# Nanobody side chains against endoribonuclease YoeB

The target was endoribonuclease YoeB: MSQWIIIPHKLVKRDDIPKLEQASLKEDFNEIVAILKENPYSRVRRMEKLNPKNREIYSMRINVQHRVVYTIDKKQKLVKIWSAWSHYEQRVPKK

The starting nanobody, numbered sequentially along its chain, was: EVQLVESGGGLVQAGESLRLSCAASGSDVSRYMTGWYRQPPGKQREGVAAILRLDDTMYAESVKGRFAISKANAKNTVYLQMNSLRPEDTAVYYCKVYDLFRDYWGQGTQVTVSS

Folding the sequences together gives this model.
């Protein structure tokens, strides 16, 4: 397996990660990032494709409350993480 | 400071087995996803196996059924059992600890499989 490049949205780095650390969820977030580096299609951490399915937006659960929301660029072998704490809709491009 | 030391590499015949060990210090393998990568001659480093904090595992398709990753939390050590070795498994094998957006690597151990 070739490693995927993981690119977090600026607000994931600025806002979400500090909140995850304060909530003692940094280790769970770190594990999801590691899974995404290996295979963003891995069927672990309750991975699911979010509705509407044609937008190709995926999530993996941090816990019952929070999830990592991401998109996949197969051609560039990139994963963009849009959210790990708050709503992702305002961060993901509509087009 | 995280340090990873691999051992157990060597020269073996096709069909034989080896067990690699990765002794960690400065990091607790029970709290982090850990894994094994390999770099075949003249090729890019590739993932082989990984073990999650709660012991779920992931494998490259080329090694499924032949390789098994495990860990001993009390020894802070991660293992790779390699069975039914093939010449194409020849590579430098690296242990890895995943920390947020930073990975920690060992120095590598050579595995050579002759036909």
């Amino acid at each position: 397996m070739s490693q995927w490049i993981i690119i977090p949205h600026k607000l994931v780095k600025r806002d979400d990660i500090p909140k995850l650390e304060q909530a003692s969820l940094k280790e769970d977030f770190n594990e999801i990032v590691a899974i995404l580096k290996e295979n963003p299609y891995s069927r672990v951490r309750r991975m699911e494709k979010l509705n509407p399915k044609n937008r190709e937006i995926y999530s993996m659960r941090i816990n019952v409350q929070h999830r990592v929301v991401y998109t996949i660029d197969k051609k560039q072998k990139l994963v963009k993480i849009w959210s790990a704490w708050s709503h992702y809709e305002q961060r993901v491009p509509k087009k | 400071e995280v340090q990873l030391v691999e051992s157990g590499g060597g020269l073996v015949q096709a069909g034989e087995s080896l067990r690699l060990s990765c002794a960690a210090s400065g990091s607790d393998v029970s709290r982090y996803m850990t894994g094994w990568y390999r770099q075949p001659p003249g090729k890019q480093r590739e993932g082989v196996a990984a073990i999650l904090r709660l012991d779920d595992t992931m494998y490259a398709e080329s090694v499924k059924g032949r390789f098994a990753i495990s860990k001993a939390n009390a020894k802070n050590t991660v293992y790779l059992q390699m069975n039914s070795l093939r010449p194409e498994d020849t590579a430098v094998y690296y242990c890895k600890v995943y920390d947020l957006f930073r990975d920690y690597w060992g120095q590598g151990t050579q595995v050579t499989v002759s036909s």

Every structure and binding effect described here was computed rather than measured.

## CDR3 and its neighbors

The first design was Arg31→Pro + Asp103→Leu. Arg31, in CDR1, had packed against the target's Glu27 and formed a salt bridge with it, while Asp103, in CDR3, had paired with the target's Lys37. If tested, this design was expected to come out behind the running best, the starting nanobody. It could not be placed reliably on the target. Two charge pairs were removed and proline may have distorted CDR1, but these effects could not be separated.

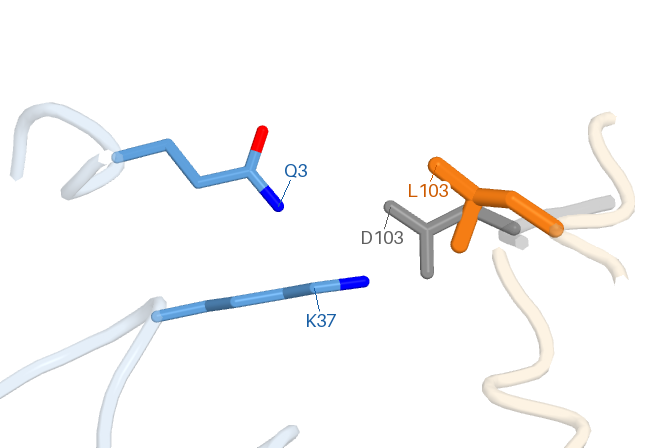
Asp103→Leu overlaid on the earlier pose, with the old side chain gray, the new one orange, and target Gln3 and Lys37 blue. Only one of the repeated predictions is pictured each time, with dashes for its possible hydrogen bonds; only those that persist from model to model count as bonds in the text.

Asp99→Glu lengthened a CDR3 residue that only grazed the target's Asn30. Applied to this binder, it was predicted to be neutral and was not kept. Glutamate grazed the same residue, although binder Phe101 lost contact with target Phe29. The extra reach apparently found no partner.

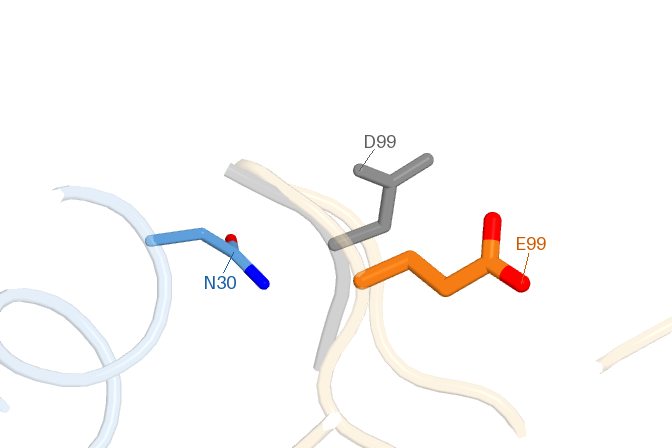
Asp99→Glu beside target Asn30.

Lys96→Gln + Asp103→Lys changed CDR3 residues that had formed salt bridges with target Glu38 and Lys37, respectively. The variant was predicted to bind less strongly, and its placement was uncertain. Removing both pairings while setting one lysine near another plausibly spoiled the charge match.

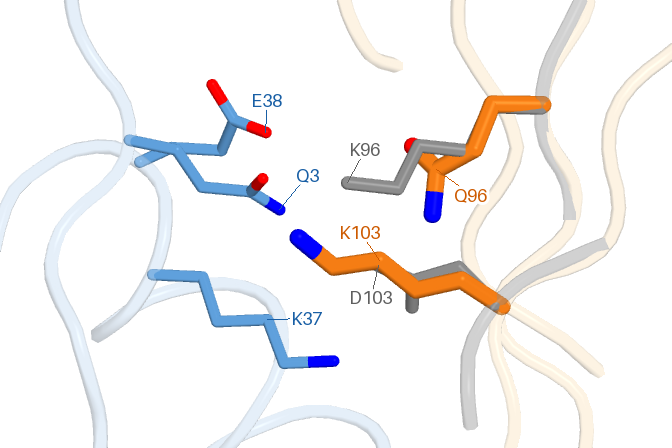
Lys96→Gln + Asp103→Lys overlaid on the earlier pose, with target Gln3, Lys37 and Glu38.

In Tyr98→Arg + Asp99→His, the old tyrosine had lain against target Ala34 and Glu38, hydrogen-bonded to Glu38 and made a backbone hydrogen bond with Asn30, which binder Asp99 brushed. The pair weakened predicted binding, and no dependable model of the complex emerged. Arginine might seem suited to a nearby glutamate, but it probably could not replace the ring's packing. The histidine may also have contributed.

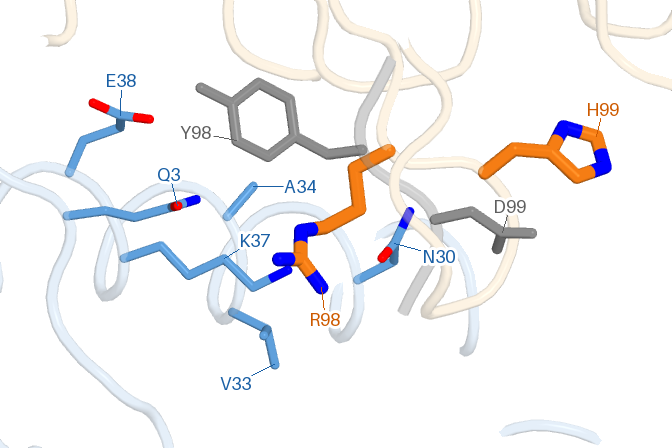
Tyr98→Arg + Asp99→His overlaid on the earlier pose, with target Gln3, Asn30, Val33, Ala34, Lys37 and Glu38.

## The CDR2 flank

Tyr59→Val + Asp99→Thr altered a CDR2 residue without lasting target contact and the aspartate skimming target Asn30. The pair was predicted to leave complex formation about unaffected and was set aside. Neither new residue held a contact. Binder Leu52 and Met58 gained packing against target Val44 and Ser42, while binder Phe101 lost target Phe29 and Val33, and binder Asp103 lost its salt bridge. Gains and losses may have cancelled.

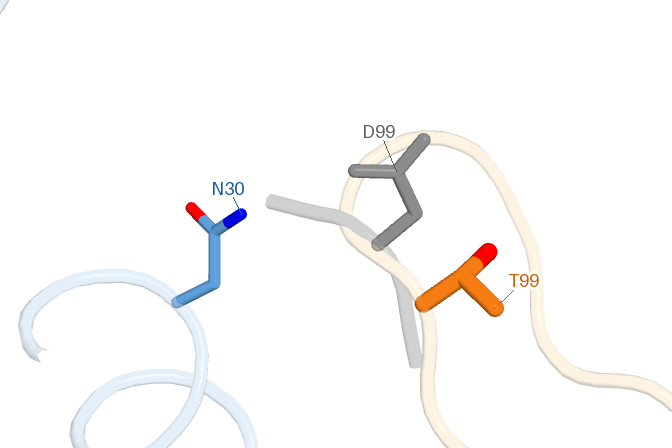
Asp99→Thr near target Asn30.

Met58→Leu + Asp99→Gly replaced a CDR2 methionine resting on target Ile35, along with the same aspartate. In a test, it would be expected to trail the running best. No clear binding arrangement was found. Branched leucine may have fitted less well than flexible methionine, or glycine may have loosened CDR3.

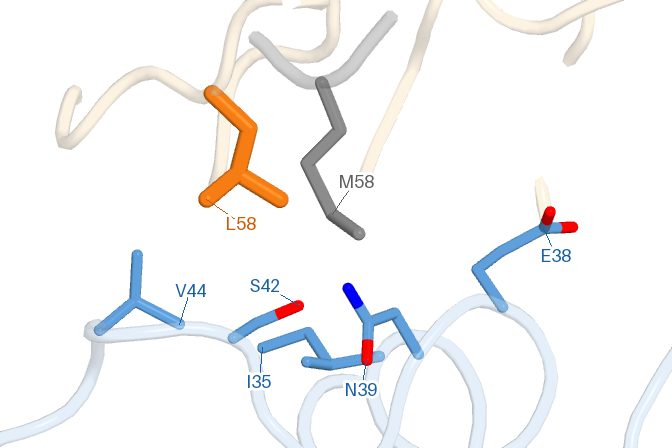
Met58→Leu with target Ile35, Glu38, Asn39, Ser42 and Val44.

Tyr59→Leu + Asp103→Ser changed the noncontacting tyrosine and the partner of target Lys37. On this binder, it was predicted to be neutral, so the starting nanobody remained the running best. Neither new side chain engaged the target, the binder shifted, and its Leu52 reached target Val44. The Lys37 salt bridge thus appeared dispensable here, suggesting that its loss alone did not explain the earlier setbacks.

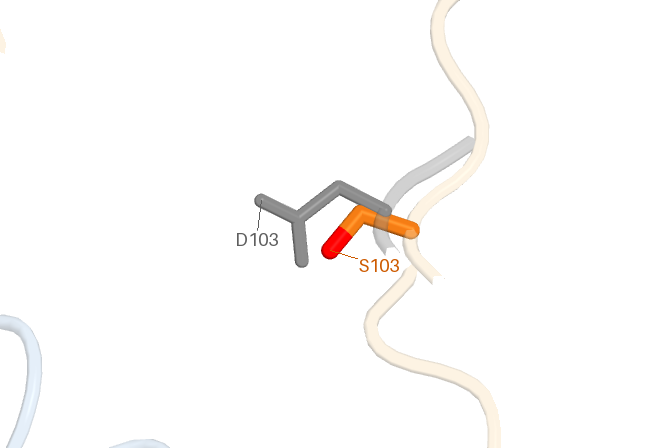
Asp103→Ser, with the old binder overlaid on the new pose and no target residue near enough to draw.

Ala50→Tyr + Leu52→Asn lay within CDR2, where alanine had made no steady contact and leucine had leaned on target Glu31 and Ile35. The variant was predicted to bind more strongly and became the running best. Tyr50 packed against and hydrogen-bonded to target Glu38, and Asn52 hydrogen-bonded to target Glu31. Among other adjustments, binder Arg53 traded a salt bridge with target Glu27 for one with Glu31, and binder Phe101 reached target Ile6. Hydrogen-bond donors plausibly suited this acidic helix, though neither substitution was tried alone.

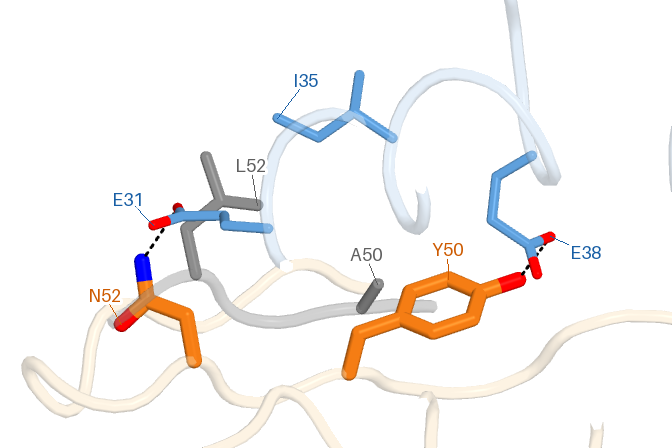
Ala50→Tyr + Leu52→Asn with target Glu31, Ile35 and Glu38.

## Along the target helix

Tyr50→Phe + Leu100→Ala removed the hydroxyl bonded to target Glu38 and shortened a CDR3 leucine. That leucine had packed against target Lys26, Phe29 and Asn30, with backbone hydrogen bonds to Asn30 and Lys37. The pair was predicted to disfavor complex formation strongly, and the binder's position was unresolved. Lost leucine packing, the missing hydrogen bond, or both could have been responsible.

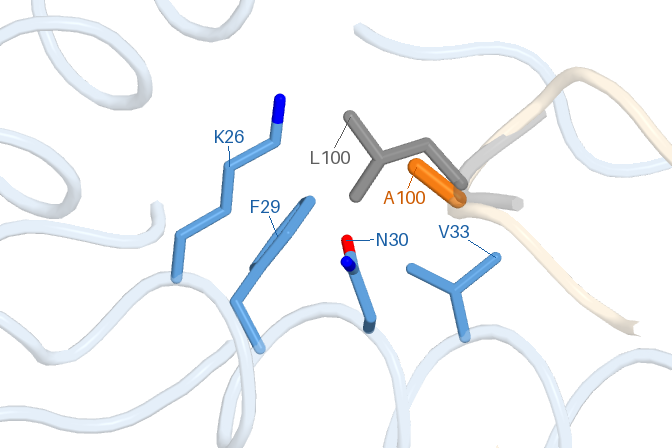
Leu100→Ala with target Lys26, Phe29, Asn30 and Val33.

Lys96→Tyr + Tyr98→His changed two partners of target Glu38. The lysine had also hydrogen-bonded to target Gln3, and the tyrosine had contacted target Asn30 and Ala34. If tested, the design was expected to fall far behind the running best. With no trustworthy complex to inspect, one reading was that a bulky neutral ring at 96 and a smaller ring at 98 disrupted the cluster around the glutamate.

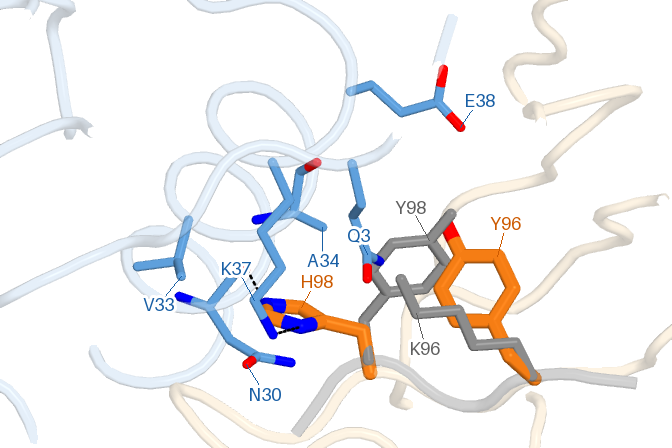
Lys96→Tyr + Tyr98→His with target Gln3, Asn30, Val33, Ala34, Lys37 and Glu38.

Arg31→Leu + Arg102→Asp replaced the CDR1 partner of target Glu27 and a CDR3 arginine that lightly touched target Lys37. Applied here, it was predicted to be highly detrimental to binding. The variant could not be positioned with confidence. Losing two positive charges and adding a negative one probably made a poor match for the acidic surface.

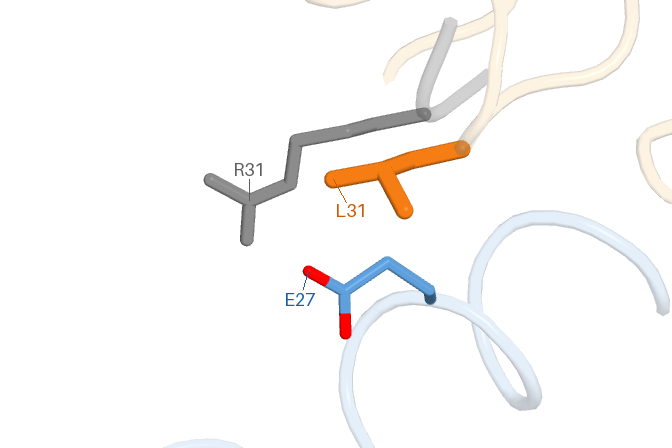
Arg31→Leu beside target Glu27.

Asn52→Gln added one methylene to the amide side chain bonded to target Glu31. This variant was modelled as binding more strongly and was carried forward. Gln52 packed against that glutamate, and binder Arg53 gained a backbone hydrogen bond with it, while framework Tyr37 lost its bond to target Gln3. Glutamine may have combined the packing reach of the original leucine with a polar tip better suited to an acidic neighbor.

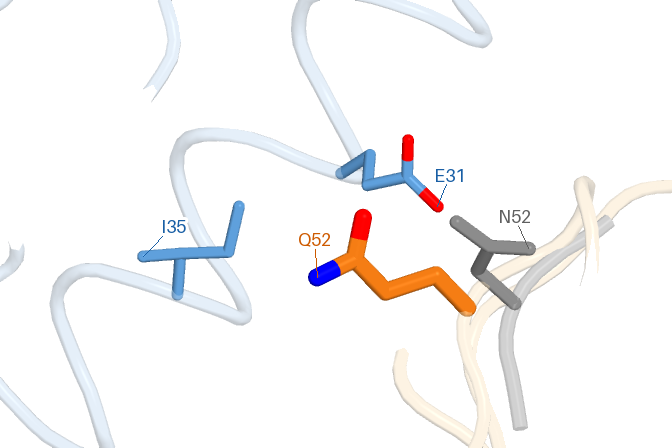
Asn52→Gln with target Glu31 and Ile35.

Tyr32→Pro + Leu100→Arg changed a CDR1 tyrosine resting on target Asn30 and the leucine covering target Lys26, Phe29 and Asn30. Together they greatly weakened predicted binding, leaving no credible docked arrangement. Proline may have bent CDR1, and arginine would have brought positive charge near the target's lysine and phenylalanine. As with alanine at 100, the accompanying substitution prevented assigning blame.

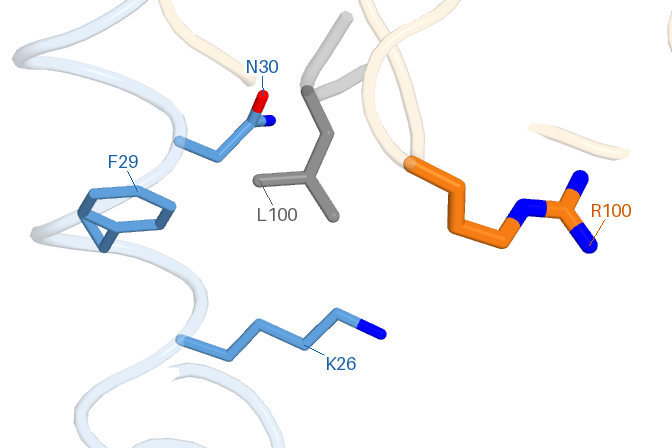
Leu100→Arg overlaid on the earlier pose, with target Lys26, Phe29 and Asn30.

## The rim and the acidic patch

Leu54→Ser + Asp99→Tyr changed a CDR2 leucine with no stable target contact and the aspartate at the edge of target Asn30. The pair was predicted to favor complex formation and became the running best. Ser54 stayed unengaged, Tyr99 brushed target Lys26, Asn30 and Lys37, and binder Arg53 gained a hydrogen bond to the backbone of target Glu27. The larger ring may have covered the rim better, but such light contacts explained little.

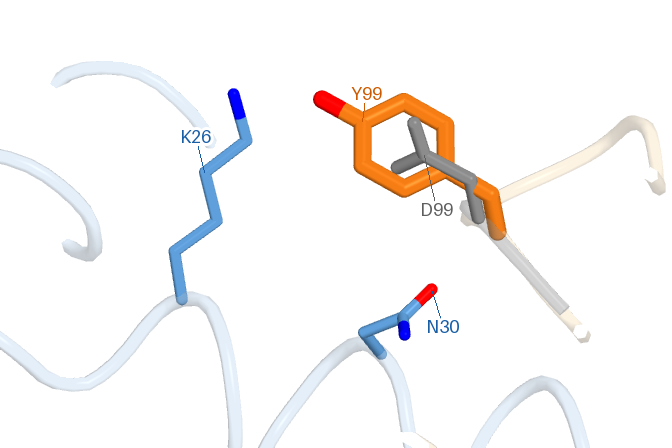
Asp99→Tyr with target Lys26 and Asn30.

Tyr50→Trp + Tyr99→Glu replaced the ring now packed against target Met1 and Glu38, together with the new rim tyrosine. Put to a test, it would be expected to finish far behind the running best. Trp50 retained only target Glu38, and Glu99 merely grazed target Asn30. Binder Gln52 and Met58 gained packing on target Ile35, but binder Arg31 and Arg53 each lost an interaction with target Glu27, and binder Leu100 lost its bond to target Lys37. The bulkier indole may have nudged the interface, or the added negative charge may have been unfavorable.

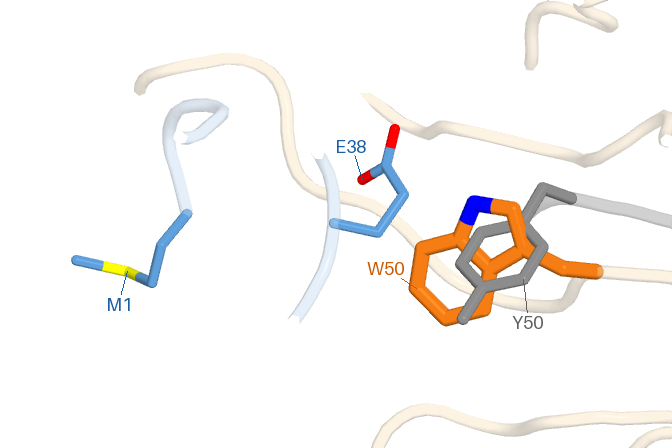
Tyr50→Trp with target Met1 and Glu38.

Val29→Ile + Asp56→Thr altered CDR1 and CDR2 residues that had no persistent target contact. Applied to this binder, the pair was predicted to benefit binding and was kept. Neither new residue engaged the target, and binder Arg53 lost its bond to the backbone of target Glu27, so the contacts did not explain the gain. Better loop support or reduced negative charge were possibilities.

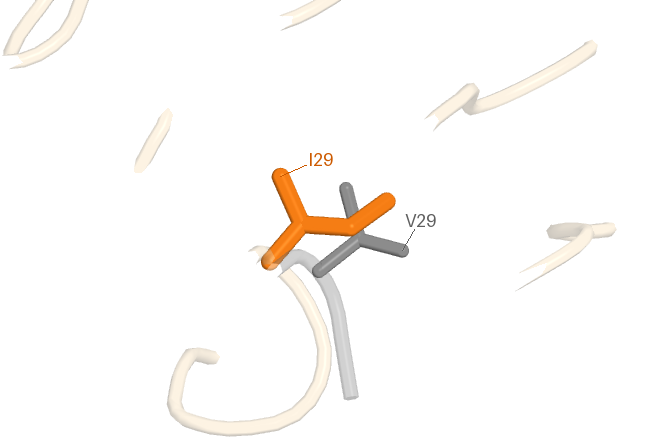
Val29→Ile, with no target residue close enough to draw.

Arg53→Asn + Tyr99→Glu replaced the rim tyrosine and a CDR2 arginine that, despite lying near target Arg45, had formed salt bridges with target Glu27, Asp28 and Glu31. The variant was predicted to bind far less strongly. Asn53 hydrogen-bonded to the backbone of target Glu27 and packed against Glu31, while Glu99 made a backbone hydrogen bond with target Lys37. Binder Arg31 reached target Glu21 but approached Lys26, and binder Gly47 and Tyr50 lost target Met1. A neutral amide probably could not replace the salt bridges, although the change at 99 may have shared the cost.

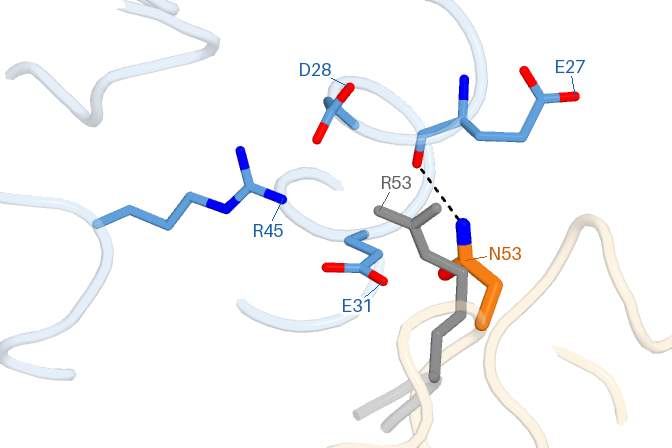
Arg53→Asn with target Glu27, Asp28, Glu31 and Arg45.

## The interface as a whole

The best design overall carried Val29→Ile + Ala50→Tyr + Leu52→Gln + Leu54→Ser + Asp56→Thr + Asp99→Tyr. It was predicted to bind far better than the starting nanobody, with moderate confidence in the modelled interface.

Its sequence was: EVQLVESGGGLVQAGESLRLSCAASGSDISRYMTGWYRQPPGKQREGVAYIQRSDTTMYAESVKGRFAISKANAKNTVYLQMNSLRPEDTAVYYCKVYYLFRDYWGQGTQVTVSS

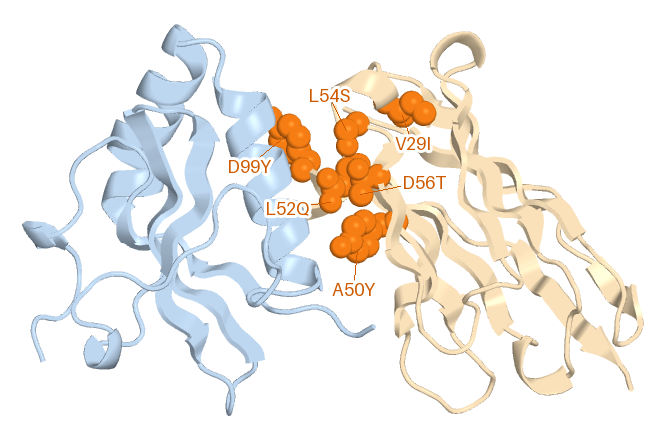
The whole final complex, with the target pale blue, the binder pale orange, and side chains that differ from the start as orange spheres.

The predictions favored positive charges and hydrogen-bond donors along the target's acidic helix. Binder Arg31 and Arg53 served the patch of target Glu27, Asp28 and Glu31, while binder Tyr37, Tyr50 and Tyr98 surrounded target Glu38, with binder Lys96 nearby at target Gln3. Glutamine over asparagine at binder position 52 was the only gain traced to a single substitution. The favored designs also kept hydrophobic side chains: binder Met33 on target Ala34, binder Leu100 on target Phe29, and binder Phe101 against target Ile6, Pro8, Ile17, Phe29 and Val33.

Binder positions 59, 99 and 103 tolerated some changes. The predictions disfavored designs that removed the contacting arginines, put proline in CDR1, or replaced binder Tyr50, Met58, Lys96, Tyr98 or Leu100, though each of these warnings came from paired substitutions.